# Mutating a minibinder against ribosomal protein L22 like 1

The most distinctive residue at this site on ribosomal protein L22 like 1 is a loop tryptophan, whose broad aromatic side chain faces a 79-residue helical minibinder. Structures and outcomes here are all computed, with each call resting on a predicted interface rather than an assay.

Target sequence: MAPQKVKKPKRSVWKFGLDLTHPVEDGIFDSGNFEQFLREKVKVNGKTGNLGNVVHIERCKNKITVVSEKQFSKRYLKYLTKKYLKKNSLRDWLRVVASDKETYELRYFQISQDEDGSESED

Starting binder: GPITLNHVIMVLMELRMSMRTKIRLFMRIRRAVHRGVSVRDLYEMLDRIPRGASPEESERRTRRVIRLVKRKHAAEVNQ

The two are predicted to dock like this:
């Protein structure tokens, strides 16, 4: 097999990641369930459940990677992730934060006023 | 199954406290668990708090549970 495919223009493939490490390690987020949700909800040509060979969703440990041969925005991944958080009653606990150019991360919502206080002596 | 921080979230959601207070206390609990405090001990004591307790009482009891389990952990580490 020729590796010529790996030299193709990056513009023809969209690849984004979502780091789920913290909530998964804490036992509050089910990455497998989320992966299945993404497979069911991502639209291709206006239809859900129609990934075929166009959109590939991979899960490696606590990270999800979405690779698409059709237009797929980072913002669309964020939208779907927020929808999942709301469906699973996690929207008040977790935020979807850009960790780099092609990656989001799930972080806990921080109430700085209460958390920055030195709640020291109980 | 194993007890996780999800069990703590479930209990906090059942208690009568504002969402802001729940998040604040959860983050204290999470920090303690990451430093070695038993999540099972925390969950089991939190789960005993009466669900009908007032918001003030629920918060007070939650803070007490956190303190007690942290002291238990500190005692175990010193042995």
């Amino acid at each position: 097999m020729a590796p010529q495919k790996v030299k193709k223009p990056k513009r023809s493939v969209w690849k984004f990641g979502l780091d789920l490490t913290h909530p998964v390690e804490d036992g509050i987020f089910d990455s497998g369930n989320f992966e299945q949700f993404l497979r069911e909800k991502v639209k291709v040509n206006g239809k859900t459940g129609n990934l075929g060979n166009v959109v590939h969703i991979e899960r490696c440990k606590n990270k999800i990677t979405v690779v698409s041969e059709k237009q797929f925005s980072k913002r669309y991944l964020k939208y779907l992730t927020k929808k999942y958080l709301k469906k699973n009653s996690l929207r008040d606990w977790l935020r979807v934060v850009a960790s780099d150019k092609e990656t989001y991360e799930l972080r806990y919502f921080q109430i700085s006023q209460d958390e920055d206080g030195s709640e020291s002596e109980d | 199954g194993p007890i996780t921080l999800n069990h703590v979230i479930m209990v906090l959601m059942e208690l009568r406290m504002s969402m802001r207070t729940k998040i604040r206390l959860f983050m204290r609990i999470r920090r303690a668990v990451h430093r070695g405090v038993s999540v099972r001990d925390l969950y089991e004591m939190l789960d005993r708090i009466p669900r009908g307790a007032s918001p003030e009482e629920s918060e007070r009891r939650t803070r007490r549970v956190i303190r007690l389990v942290k002291r238990k952990h500190a005692a175990e580490v010193n042995q």

At the start, binder helices 1 and 2 surround that tryptophan, W93. Helix 1 also touches target I28, while helix 2 reaches target D26, Y108 and I111. Each candidate mutates the baseline, meaning the best binder so far, and its mutations carry forward only if it becomes the new baseline.

## N to L at position 6, R to M at position 63

Following these mutations, the complex is predicted to be less stable. In the baseline, binder N6 rests against target I28, and R63 in helix 4 forms a salt bridge with target E119. The candidate cannot be placed reliably, so its contacts offer no explanation.

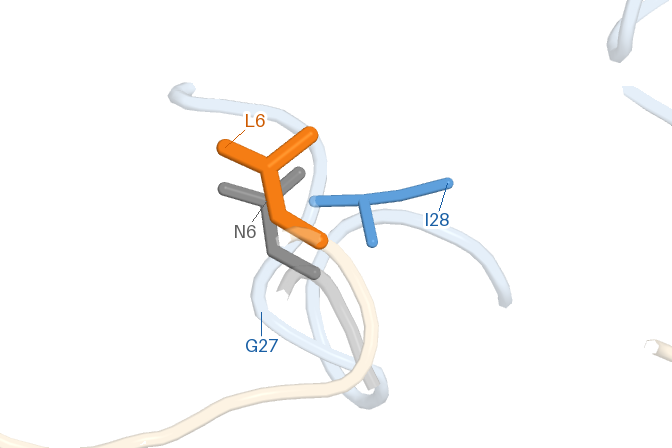
N to L at position 6 near target G27 and I28, with the old side chain gray, the new one orange and the target blue. Dashes in these pictures mark polar contacts in a single prediction; some don't hold up in repeat predictions, and the text doesn't count them.

## R to Y at position 31, R to Q at position 63

Here is the call for this pair: predicted binding is sharply up, making it the new baseline. Binder R31 only grazes target E115, and neither Y31 nor Q63 holds a lasting contact. The salt bridges from binder R63 to target E119 and from binder R24 to target D114 both disappear. Those pairings seem dispensable, but the contacts do not explain the gain.

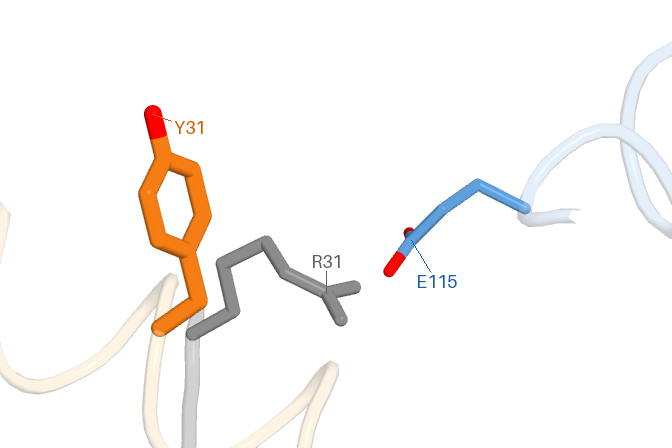
R to Y at position 31, with target E115.

## N to L at position 6, Y to R at position 31

The binder bearing these mutations is predicted to engage the target far less tightly than the baseline does. L6 touches target I28 just as N6 does, and position 31 has no steady partner either way. Y31 may help indirectly, perhaps by supporting helix 2, but the paired change cannot establish that.

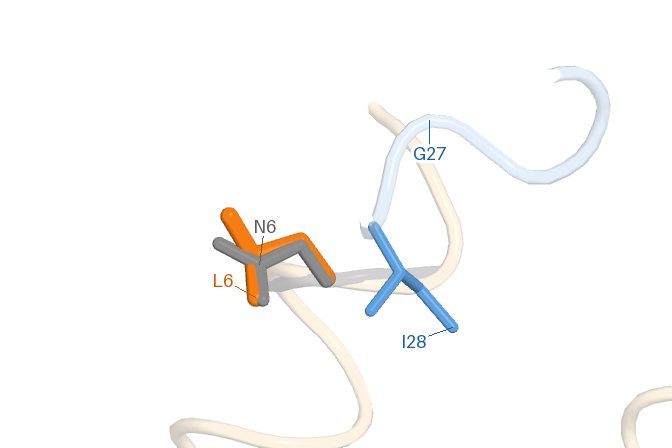
N to L at position 6, beside target G27 and I28.

## L to Y at position 12, R to Q at position 20

In silico, this candidate's affinity declines steeply relative to the baseline. There, binder L12 brushes target W93, while R20 lies against target I111 and hydrogen-bonds to target Q113. No dependable pose emerges for the candidate. Tyrosine might crowd the tryptophan, or the shorter glutamine might fall short of its partners.

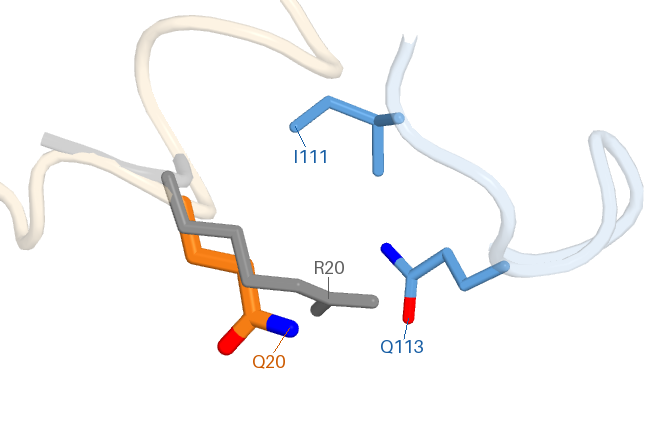
R to Q at position 20, overlaid on the baseline pose with target I111 and Q113.

## N to L at position 6, M to R at position 10

For predicted binding, this pair is beneficial, and both mutations join the baseline. Binder L6 keeps the contact with target I28, a plausible match between two aliphatic side chains. Neither M10 nor R10 engages the target consistently in these models. Since L6 also appears in two losing candidates, I would not credit it alone.

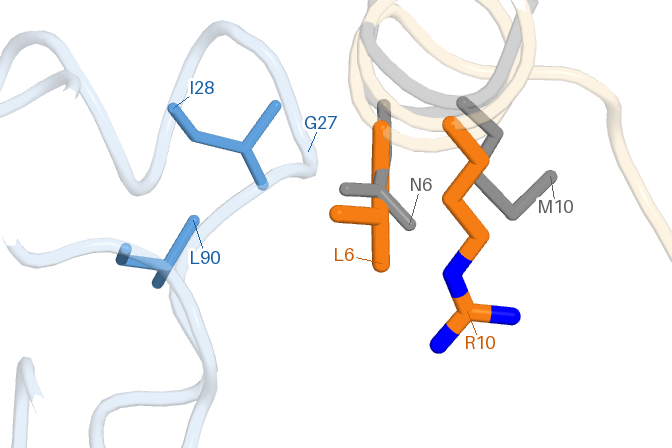
N to L at position 6 and M to R at position 10, with target G27, I28 and L90.

## I to V at position 9, R to K at position 30

With these mutations, the prediction is that the binder may well bind far less avidly. Baseline I9 spans target I28 and W93, while R30 lies against target Y108 and forms a salt bridge with target D26. The candidate's placement is uncertain. Both swaps look conservative, but valine has less reach and lysine lacks arginine's flat, hydrogen-bonding guanidinium group, so either could matter.

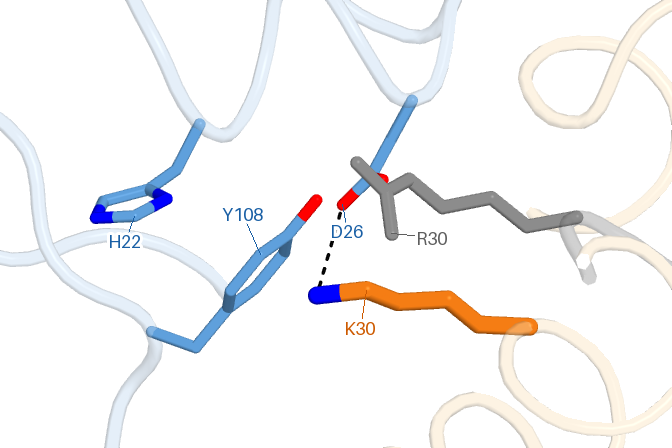
R to K at position 30, with target H22, D26 and Y108.

## L to M at position 12, R to L at position 30

Following these mutations, the modelled complex is much less stable. The binder sits differently, with position 12 no longer on target W93 and position 30 no longer on target D26 or Y108. Leucine cannot replace a salt bridge, which is a plausible cause, although M12 may contribute.

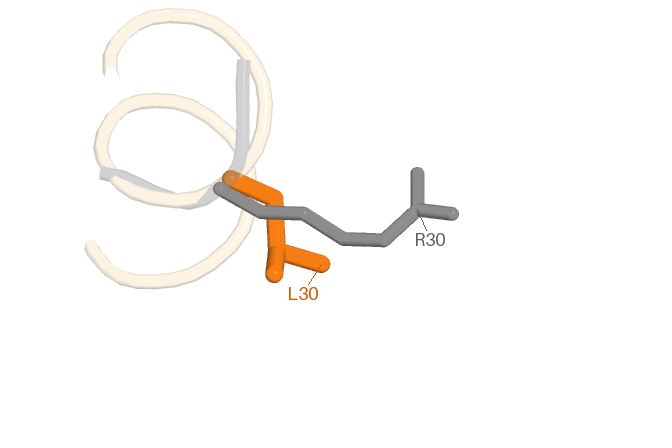
R to L at position 30, with the baseline binder overlaid on the candidate's pose.

## L to R at position 6

Here is the call for this mutation: predicted binding is about flat, so L6 stays. Binder R6 still touches target I28, reaches target L90 and hydrogen-bonds to the target backbone at I28 and N88. The cost of ordering and desolvating a long, charged side chain may cancel what those extra contacts offer.

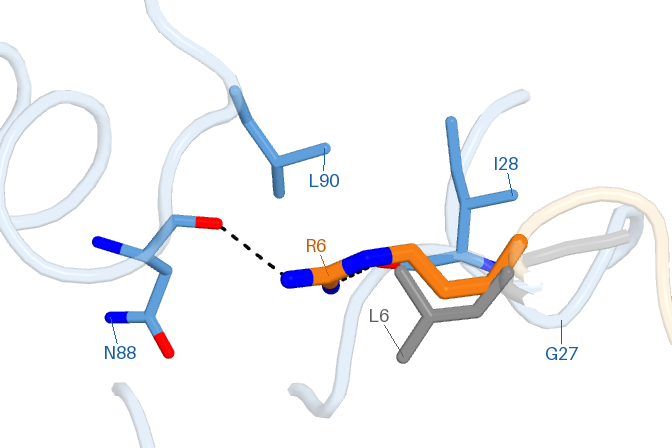
L to R at position 6, with target G27, I28, N88 and L90.

## L to V at position 6, I to L at position 9

The binder bearing this pair is expected to engage the target much less tightly than the baseline. V6 still meets target I28, but L9 keeps only W93 of the two partners that I9 spans. Binder T4 also loses its hydrogen bond to the backbone of target G27. This suggests that side-chain shape matters along helix 1 even when hydrophobicity is preserved.

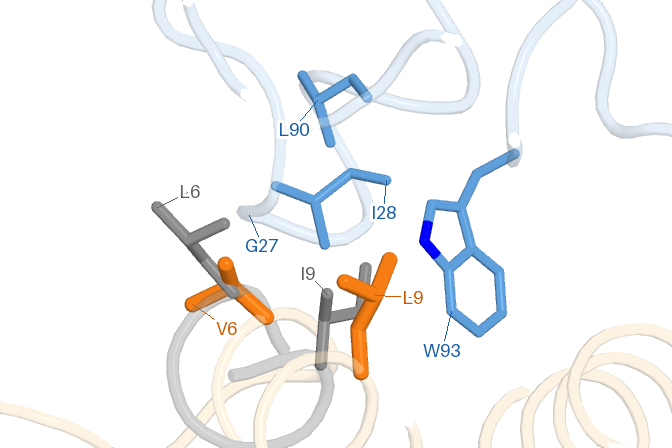
L to V at position 6 and I to L at position 9, with target G27, I28, L90 and W93.

## L to A at position 6, R to E at position 30

In silico, this candidate's affinity falls far below the baseline's, and no trustworthy pose results. Alanine offers less surface to target I28 than L6 does, while glutamate puts a negative charge where R30 pairs with target D26. Repulsion is a reasonable suspect, though it is not tested separately.

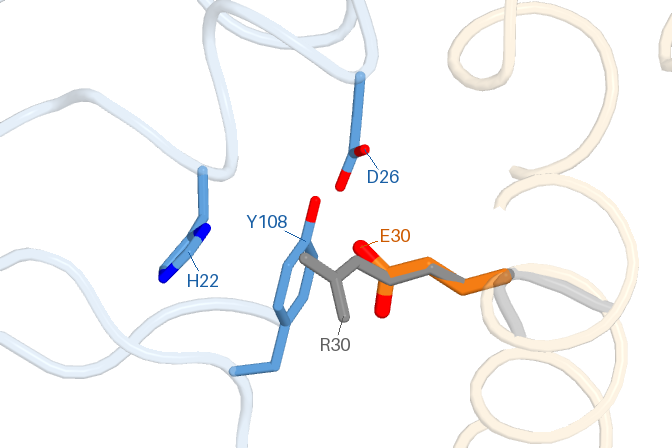
R to E at position 30, overlaid on the baseline pose with target H22, D26 and Y108.

## M to Q at position 13

For binding to the target, this mutation is predicted to be beneficial, and it enters the baseline. Like M13, binder Q13 lies against target W93, but it adds a hydrogen bond to the backbone of target S89. Binder R10 now bonds to the target backbone at N88 and S89, and binder L5 gains contact with target I28. Glutamine probably suits this spot because it keeps roughly methionine's reach while offering an amide to the loop's polar backbone.

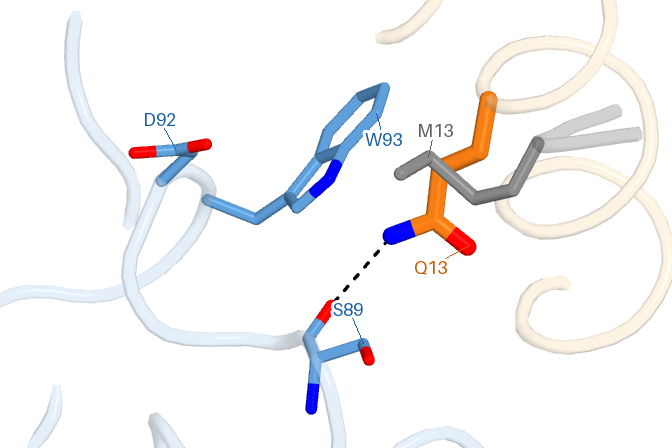
M to Q at position 13, with target S89, D92 and W93.

## R to S at position 28, R to F at position 30

With this pair, the modelled binder may well bind far less avidly, and its pose is unresolved. Baseline R28 has no persistent partner, whereas R30 engages target D26 and Y108. Phenylalanine could in principle stack on the tyrosine but cannot pair with the aspartate, making position 30 the likelier cause.

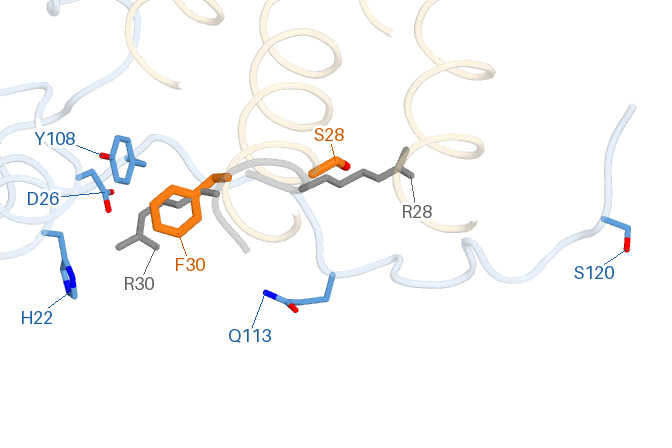
R to F at position 30 and R to S at position 28, with target H22, D26, Y108, Q113 and S120.

## L to E at position 5, K to E at position 70

Following these mutations, the complex is predicted to be far less stable, with no reliable placement. Baseline L5 nestles against target D26 and I28 and shares a backbone hydrogen bond with D26, while K70 has no regular target contact. Glutamate at position 5 could both spoil the packing and repel the aspartate, though the charge reversal at 70 may also count.

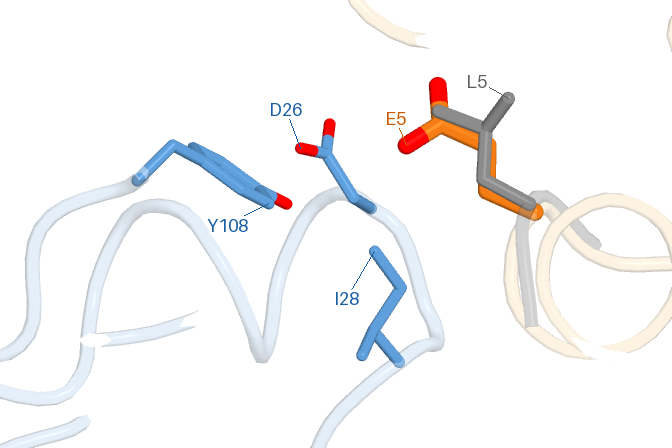
L to E at position 5, overlaid on the baseline pose with target D26, I28 and Y108.

## V to I at position 65

Here is the call for this swap: computed binding is essentially flat, so V65 stays. Neither side chain at this helix 4 position makes sustained contact with the target, which fits the lack of effect.

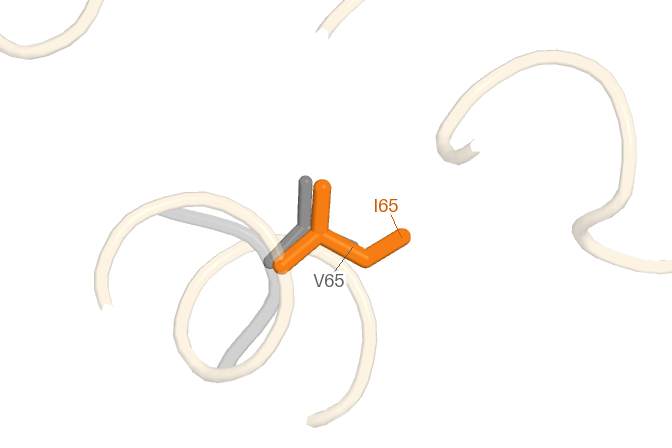
V to I at position 65, with no target residue near enough to draw.

## F to W at position 26

The binder bearing this mutation is predicted to engage the target less tightly than the baseline. Binder F26 touches target I28, W93 and Y108, whereas W26 keeps only the aromatic partners. Binder L5 also loses I28, M27 trades target Y108 for Q110 and I111, and R30 no longer packs against target D26. The larger ring seems to push its neighbors out of register.

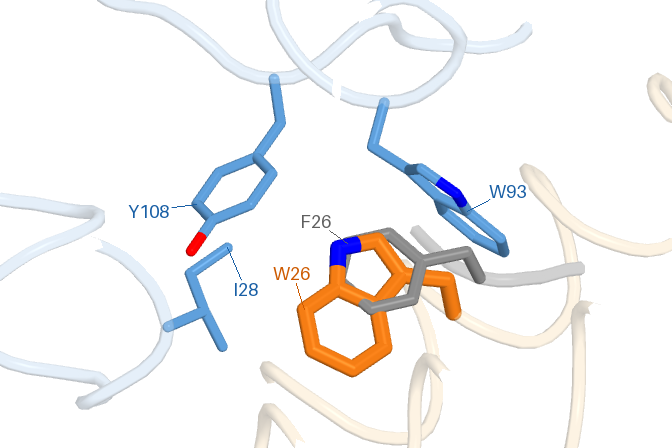
F to W at position 26, with target I28, W93 and Y108.

## L to A at position 5, R to K at position 30

In silico, this candidate's affinity drops heavily relative to the baseline, and its pose is too uncertain to read. Alanine would give up much of L5's packing against target D26 and I28, and lysine may not reproduce R30's fit with target D26 and Y108. Keeping the positive charge is not enough in this combination.

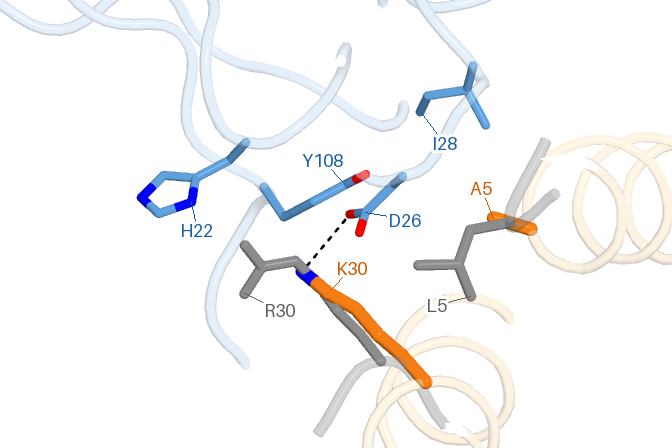
R to K at position 30 and L to A at position 5, with target H22, D26, I28 and Y108.

## R to S at position 10, R to N at position 67

For predicted binding, this pair is detrimental. Binder S10 loses the hydrogen bonds that R10 makes to the backbone of target N88 and S89. Binder N67 settles against target D122, where R67 only skims E121 and D122. Serine's short reach is a plausible explanation, but the two effects cannot be separated.

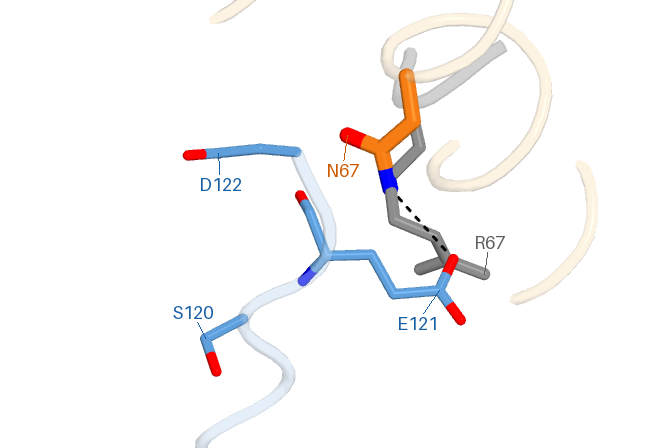
R to N at position 67, with target S120, E121 and D122.

## The overall best and what the target wants

The best design is the candidate that adds M to Q at position 13. It also carries L6, R10, Y31 and Q63, and its confidently predicted interface ranks far above that of the start.

Final binder: GPITLLHVIRVLQELRMSMRTKIRLFMRIRYAVHRGVSVRDLYEMLDRIPRGASPEESERRTQRVIRLVKRKHAAEVNQ

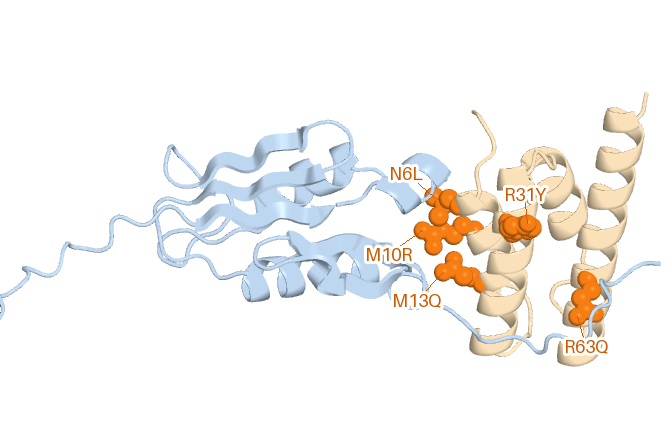
The final complex, with the target pale blue, the binder pale orange and side chains that differ from the start as orange spheres.

The predictions favor a closely fitted hydrophobic face over target I28, W93 and Y108. That means leucine at binder position 5, isoleucine at 9 and phenylalanine at 26, supported by L12, M19, I23 and M27. Around that face they favor polar side chains with enough reach: Q13 and R10 for the target backbone at N88 and S89, and R30 for target D26. Every candidate that replaces R30 fares far worse, though each carries a second mutation.

Position 6 accepts leucine or arginine, and Y31 with Q63 is favored for reasons the contacts leave open. The models argue against extra bulk at 26 and, less directly, against trimming or reshaping 5 and 9 or placing acidic residues near target D26. Salt bridges to the target's acidic tail appear optional.